Researcher: The target is a 2'-5' RNA ligase from Paenibacillus: MKYFFGIVPPLSIYEKLMSVRNQYHYSGVEPHITVKLSYGTGTIMPVNWMSECKRIIEGFRSFSVSVGELRYFGDKDVLYIGAHSPELTELHRKLVAVFEPTEEQTKRCFELNLYIPHITVAKKSSLSEEILEEMERTLSPHFRDRQTFDVHEIRLYARDDQDKTFQKYEDIQMTR

The starting design is a 71-residue minibinder: QRNFNPDFARRMQQALDIAIENSAGDEEEEMELWGASLMMDRVRAGDQEAGEALYDYLKRKLPDSELLKER

Co-folded model of the target and the binder:
């Protein structure tokens, strides 16, 4: 079993992303901002990692996230919407600490100082660059201005080793 | 320290393109691509730390690649 923690964007953003994904037959996990990825195969997870992460999330105050314009990582490798929130970065660091990672593990997973919160729209590994450019043009008017939303829950996603896709496992409500 | 000169950066981009193609159909591997692609952008801007992170990623994905040979 593999896991990650994510934030589901509000319906207004979610529906626009799903509409474009459906138009271009892009499949995969739902639109989200990744907060913490699980470590890969062969990593020994602390025995109580899930309960510790849930405790941290449940005790974390609800916070705001802002999302900006559509952009690309790399040479149009990944079409994304940038996200920004100091509290999200703090939560990310707290969840990472539960796993007591080595420096090599954090670099391998682009965590801590390398962490850039974002919503993936589509990837070149799954769609052609031409299709990514079409998705960008379609979505760009809706994301020209910064949008802000409140986060009240974190979603835990899971997949087994036989599945290639993550699915919702649990929603964890934040206090306050 | 590794020297991420333009020739080595170009070869790292070629290695990254291979890793992207190899990740197709594995959602966990595809979720790593944003970080690798971001590091490639930062390497081109002269970021030494990003270059080391990207090199470690590429070496893990393509351990025997001649593209990653240093000069």

Where do they meet?

Modeller: Binder helix 2 lies across a hydrophobic surface that includes target F73, F110, L114 and I116, with its acidic beginning near target K2 and R159. Helix 1 sits by target D77, and helix 3 by target R108 and F110. All structures and binding effects here are computed, presumably reasonable guesses rather than measurements.

Researcher: The start is our initial reference. What does S37→E do in helix 2?

Modeller: It gives a predicted loss. Binder S37 rests against target F73 and D77 and hydrogen-bonds to the latter. The variant cannot be placed reliably, but a second carboxylate beside D77 would plausibly be repelled.

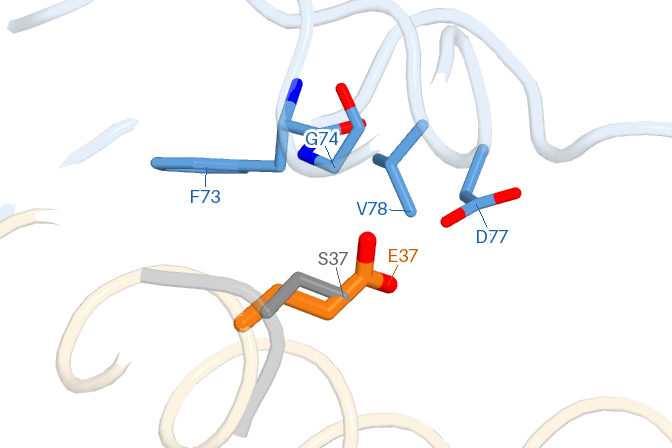
S37→E near target F73 and D77, with the old side chain gray, the new one orange and target residues blue. Dashes in these pictures mark polar contacts in a single prediction; a bond that most other predictions lack is treated as absent in the text.

Researcher: And L16→R, in helix 1?

Modeller: That swap is inferior by the score. Binder L16 only grazes target D77. Arginine might seem a natural partner for that acid, but no dependable arrangement emerges, so contacts leave the result unexplained.

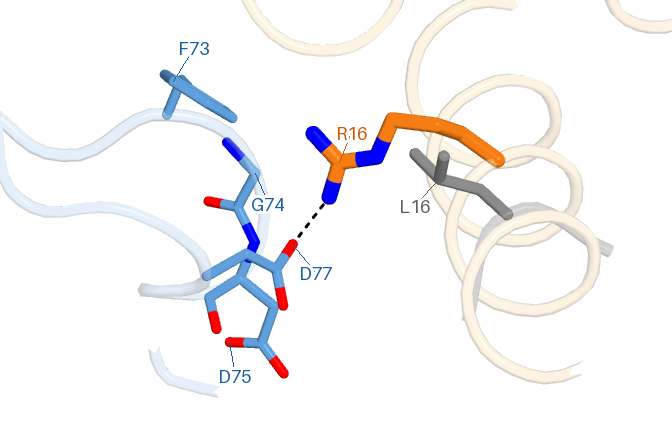
L16→R beside target F73, G74, D75 and D77.

Researcher: What about A53→E with R60→M, both in helix 3?

Modeller: This is expected to be a weaker binder. Binder A53 just brushes target L114, while R60 leans on target R108 and hydrogen-bonds to its backbone despite their like charges. Methionine removes that repulsion but cannot supply the bond. The variant's placement is uncertain, and either swap could be responsible.

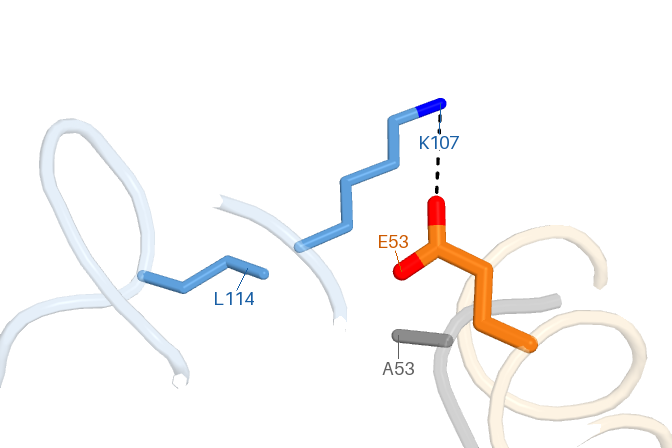
A53→E with target K107 and L114.

Researcher: How does L16→S fare alongside A36→S in helix 2?

Modeller: The pair brings a predicted loss. Binder L16 and A36 have only marginal contact with target D77 and F110, respectively, and the new complex is poorly defined. Polar serines may disturb the binder's own hydrophobic packing, though that is conjecture.

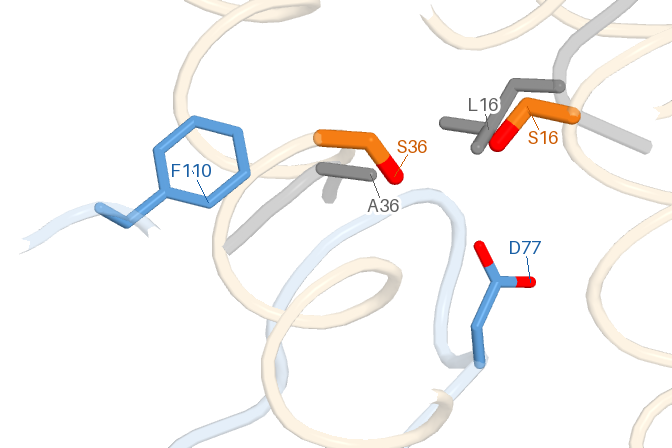
L16→S and A36→S with target D77 and F110.

Researcher: Suppose the swap is S37→H.

Modeller: The prediction is about unchanged, so the reference stays. Histidine keeps serine's contacts, including the hydrogen bond to target D77, and adds target G74. Meanwhile binder D17 moves away from the like-charged D77, and I20 loses target D77 and S125. Serine and histidine can both donate a hydrogen bond, which may be what glutamate lacks here.

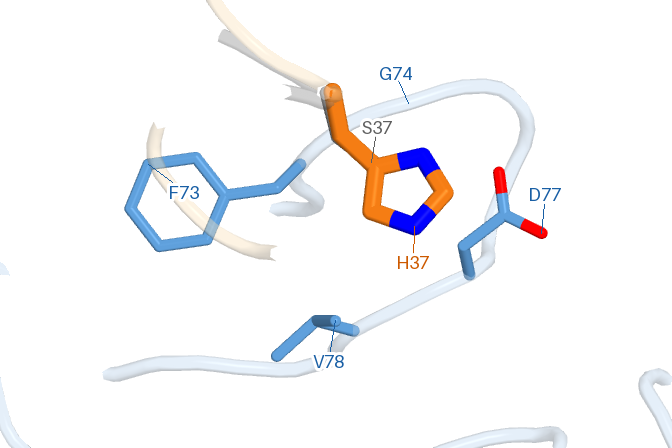
S37→H among target F73, G74, D77 and V78.

Researcher: What comes of I20→F in helix 1, with A36→L?

Modeller: The variant is inferior by the score. Binder I20 nestles against target D77 and S125, and A36 skims target F110. Both replacements are bulkier, so crowding is possible, but there is no trustworthy structure to show it.

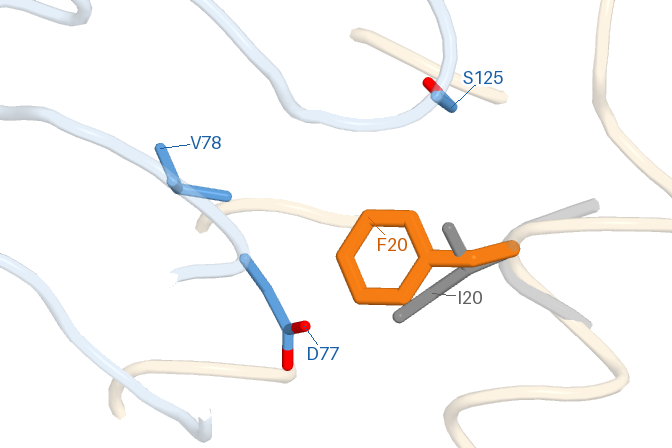
I20→F near target D77, V78 and S125.

Researcher: And E32→Y with L38→A, both in helix 2?

Modeller: That is a large predicted gain, and both swaps enter the reference. Binder E32 hardly reaches target F110, whereas tyrosine lies against target L37, C109 and F110. An aromatic ring plausibly suits this nonpolar patch better than a charge. Binder A38 keeps target F73 but gives up I116. Elsewhere, binder A53 meets target F110, and D56 forms a salt bridge with target K107. Neither swap can be credited alone.

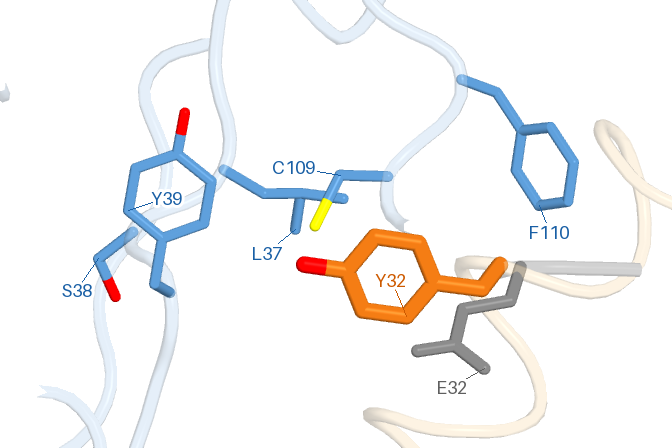
E32→Y with target L37, C109 and F110.

Researcher: From there, what do E27→L and A36→G do in helix 2?

Modeller: They come out about level by the score and are not kept. Binder E27 has a salt bridge to target R159 and a hydrogen bond to the F166 backbone; leucine instead packs against target R159 and K164. Glycine, like alanine, scarcely meets target F110. Binder W34 also trades target F73 and F110 for V78 and K123, so several changes may cancel.

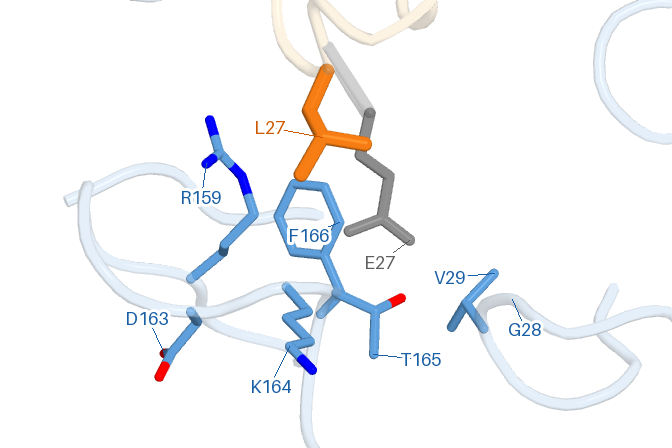
E27→L near target R159, K164, T165 and F166.

Researcher: How about M39→F, further along that helix?

Modeller: It is expected to be a much weaker binder. Both side chains touch target F110 and L114, so the partners alone don't explain it. Binder D56 loses its salt bridge to target K107, while D26 gains one to target R159. I infer that a rigid ring shifts the binder where flexible methionine adapts.

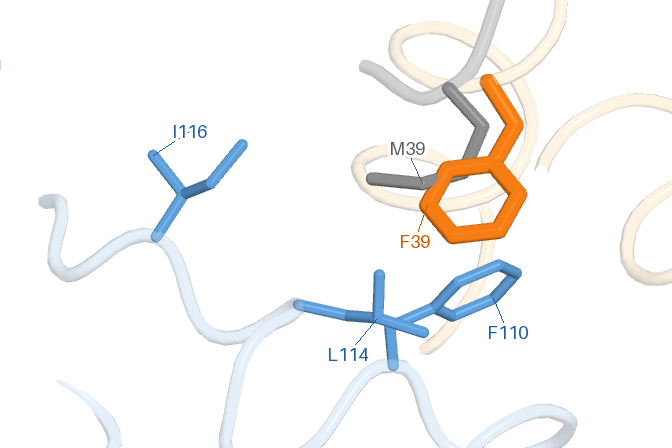
M39→F against target F110, L114 and I116.

Researcher: What happens with E30→W and A36→V, also in helix 2?

Modeller: A large loss is predicted. Binder position 30 keeps its backbone hydrogen bond to target K123. Valine now presses on target F110, while binder A53 and Y57 both lose that ring. The branched side chain may displace helix 3, but tryptophan's share cannot be separated.

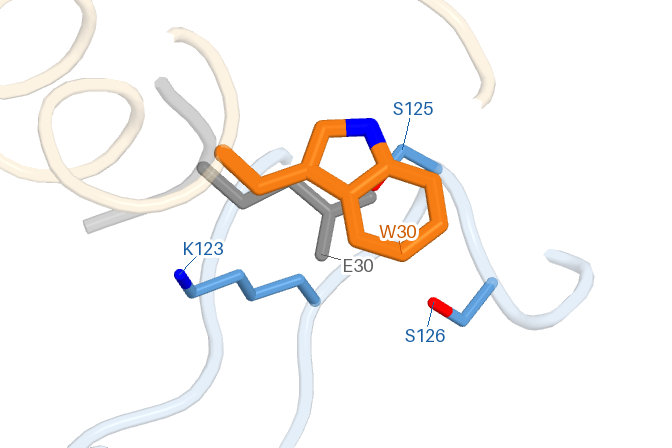
E30→W beside target K123, S125 and S126.

Researcher: And a round combining E30→T with M39→Y?

Modeller: It is far inferior by the score. In the reference, binder E30's backbone bonds to target K123, and M39 sits on target F110 and L114. The variant has no reliable placement. The outcome fits position 39 disfavoring aromatic rings, although threonine could contribute.

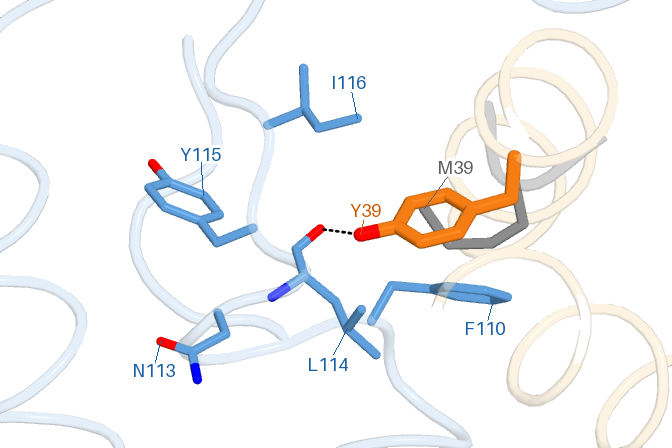
M39→Y with target F110, L114 and I116.

Researcher: What does W34→T do in the middle of helix 2?

Modeller: It is expected to be a much stronger binder and becomes the reference. Tryptophan contacts target F73, F110, I116 and H118. Threonine keeps F73 and H118, adds V78 and hydrogen-bonds to target K123. Binder D26 also pairs with target R159, and A36 gains target F110 as Y32 loses it. This swap stands alone, so the credit is its own: a small side chain with a hydroxyl probably lets the helix settle better.

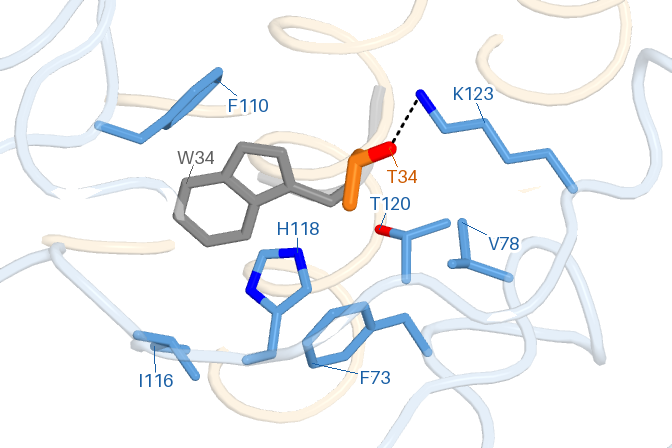
W34→T among target F73, V78, H118 and K123.

Researcher: What about A24→N, in the loop before helix 2, with Y32→Q?

Modeller: The pair is superior by the score, and both are carried forward. Binder A24 only brushes target S125, whereas N24 makes a backbone hydrogen bond to target K164. Glutamine gives up tyrosine's packing on target L37 and C109 and its bonds to the S38 and G40 backbones, leaving faint contacts. Elsewhere, binder Q13, I20 and E27 gain packing, while D17 and E28 lose salt bridges. Loop anchoring may help, but neither swap is isolated.

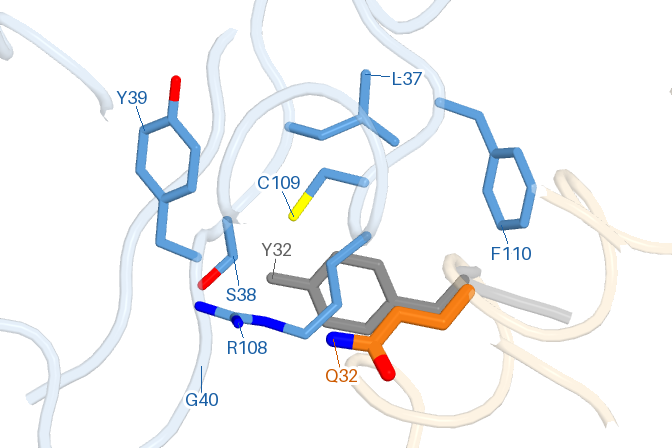
Y32→Q near target L37, S38, G40 and C109.

Researcher: How does I20→V compare?

Modeller: It gives a predicted loss. Valine retains target K124 and S125 but no longer reaches D77, and binder S37 loses its hydrogen bond to D77 too. Isoleucine's extra carbon seems to support this corner of the interface.

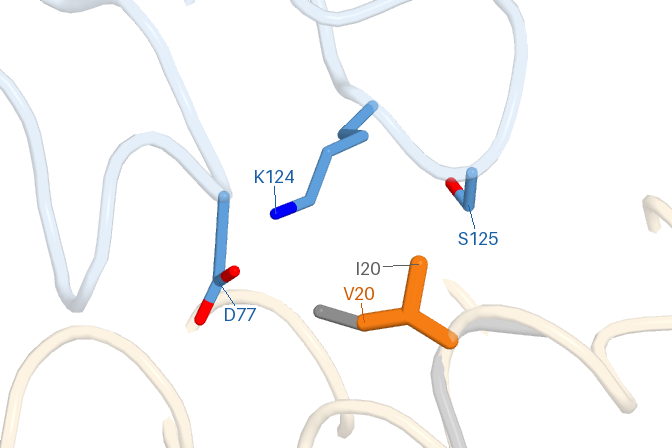
I20→V with target D77, K124 and S125.

Researcher: And E28→M, early in helix 2?

Modeller: Predicted binding is much the same, and the reference holds. Glutamate has a salt bridge to target K2 and hydrogen bonds to S38 and the G40 backbone. Methionine forfeits those but lies along target K2, L37 and F166, so nonpolar packing apparently compensates.

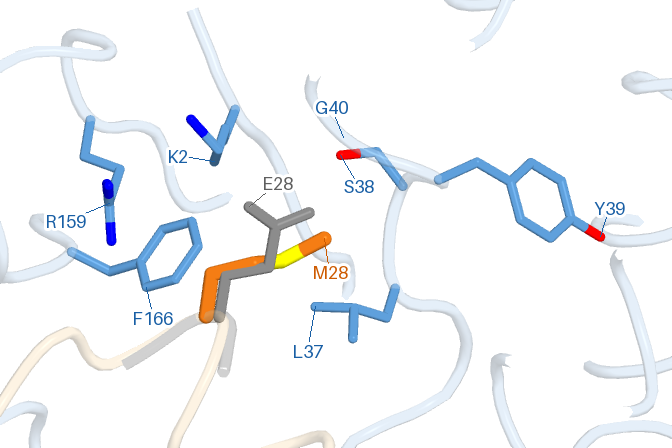
E28→M near target K2, L37, S38 and F166.

Researcher: What follows from Q13→N in helix 1, with E27→N?

Modeller: A weaker binder is expected. Binder Q13 touches target G74 and D75 and hydrogen-bonds to the D75 backbone and to D77; asparagine has only a bond to D75. Binder N27 preserves much of glutamate's hold on target K164 to F166, but loses G28 and the bond to V29. Shorter reach at either position could be the cost.

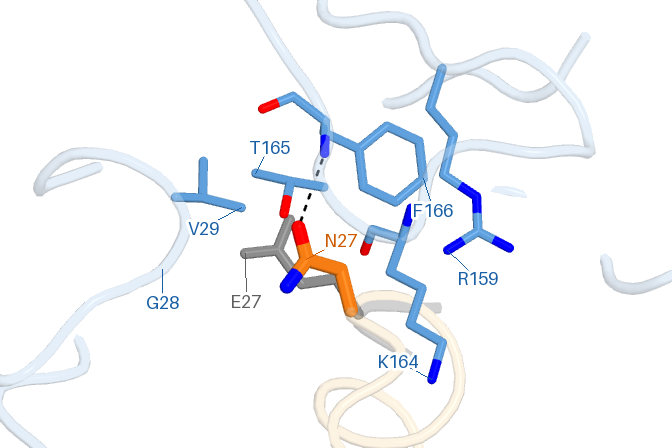
E27→N among target G28, V29, K164 and F166.

Researcher: Take E49→L with A53→E, in helix 3.

Modeller: That round is a large predicted loss. Binder position 49 touches target L114 either way. E53 gains a salt bridge to target K107 but exchanges alanine's contact with target F110 for L114. A charge may fit poorly beside that ring. Both variants containing E53 fall behind, though each carries another swap.

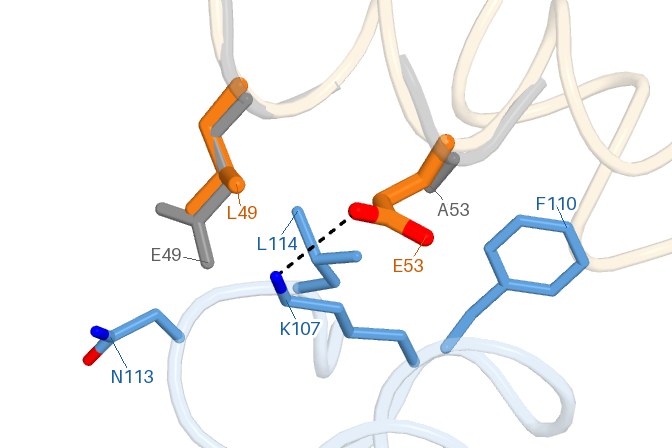
E49→L and A53→E with target K107, F110 and L114.

Researcher: And Q13→R together with E28→M?

Modeller: They roughly tie by the score and are not adopted. Arginine replaces glutamine's hydrogen bonds with salt bridges to target D75 and D77, while methionine again trades polar bonds for packing around target K2. Since E28→M alone is neutral, arginine seems to add little, perhaps because water competes for those charges.

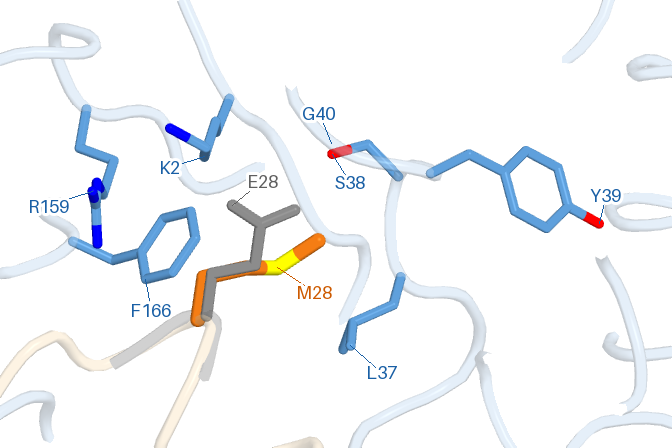
E28→M beside target K2, L37, S38 and F166.

Researcher: Which design ranks best overall?

Modeller: The one carrying A24→N, E32→Q, W34→T and L38→A relative to the start. It is expected to be a much stronger binder, and its interface is confidently modelled.

Its sequence is: QRNFNPDFARRMQQALDIAIENSNGDEEEEMQLTGASAMMDRVRAGDQEAGEALYDYLKRKLPDSELLKER

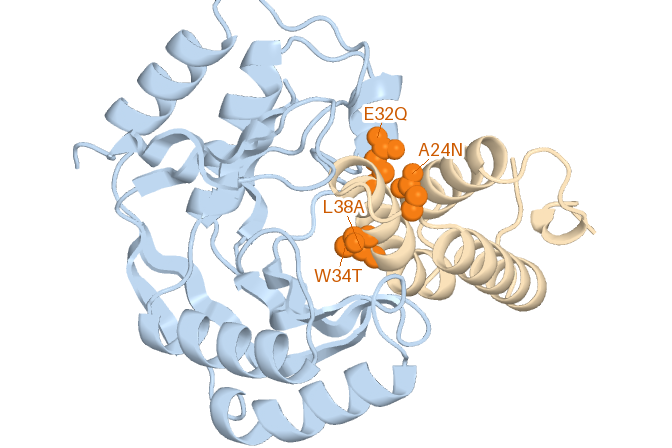
The whole final complex, with the target pale blue, the binder pale orange and side chains that differ from the start as orange spheres.

Researcher: So what does this target want from a binder?

Modeller: The predictions favor a helix 2 with compact side chains against target F73 and V78. The clearest case is threonine at binder position 34, which also bonds to target K123. They favor flexible methionine at 39 against target F110 and L114, isoleucine at 20, and a hydrogen-bond donor at 37 facing target D77. Binder N24, Q32 and A38 belong to favorable pairs, so their individual worth is uncertain.

Around that center, binder Q13 and E27 reach target loops, while D26, D41 and D56 pair with target R159, R71 and K107. Position 28 accepts glutamate or methionine. The predictions argue against aromatic rings at 39, tryptophan at 34, glutamate at 37 and valine at 20. More tentatively, they disfavor enlarging the alanines at 36 and 53 beside target F110, even when doing so adds a contact or a salt bridge.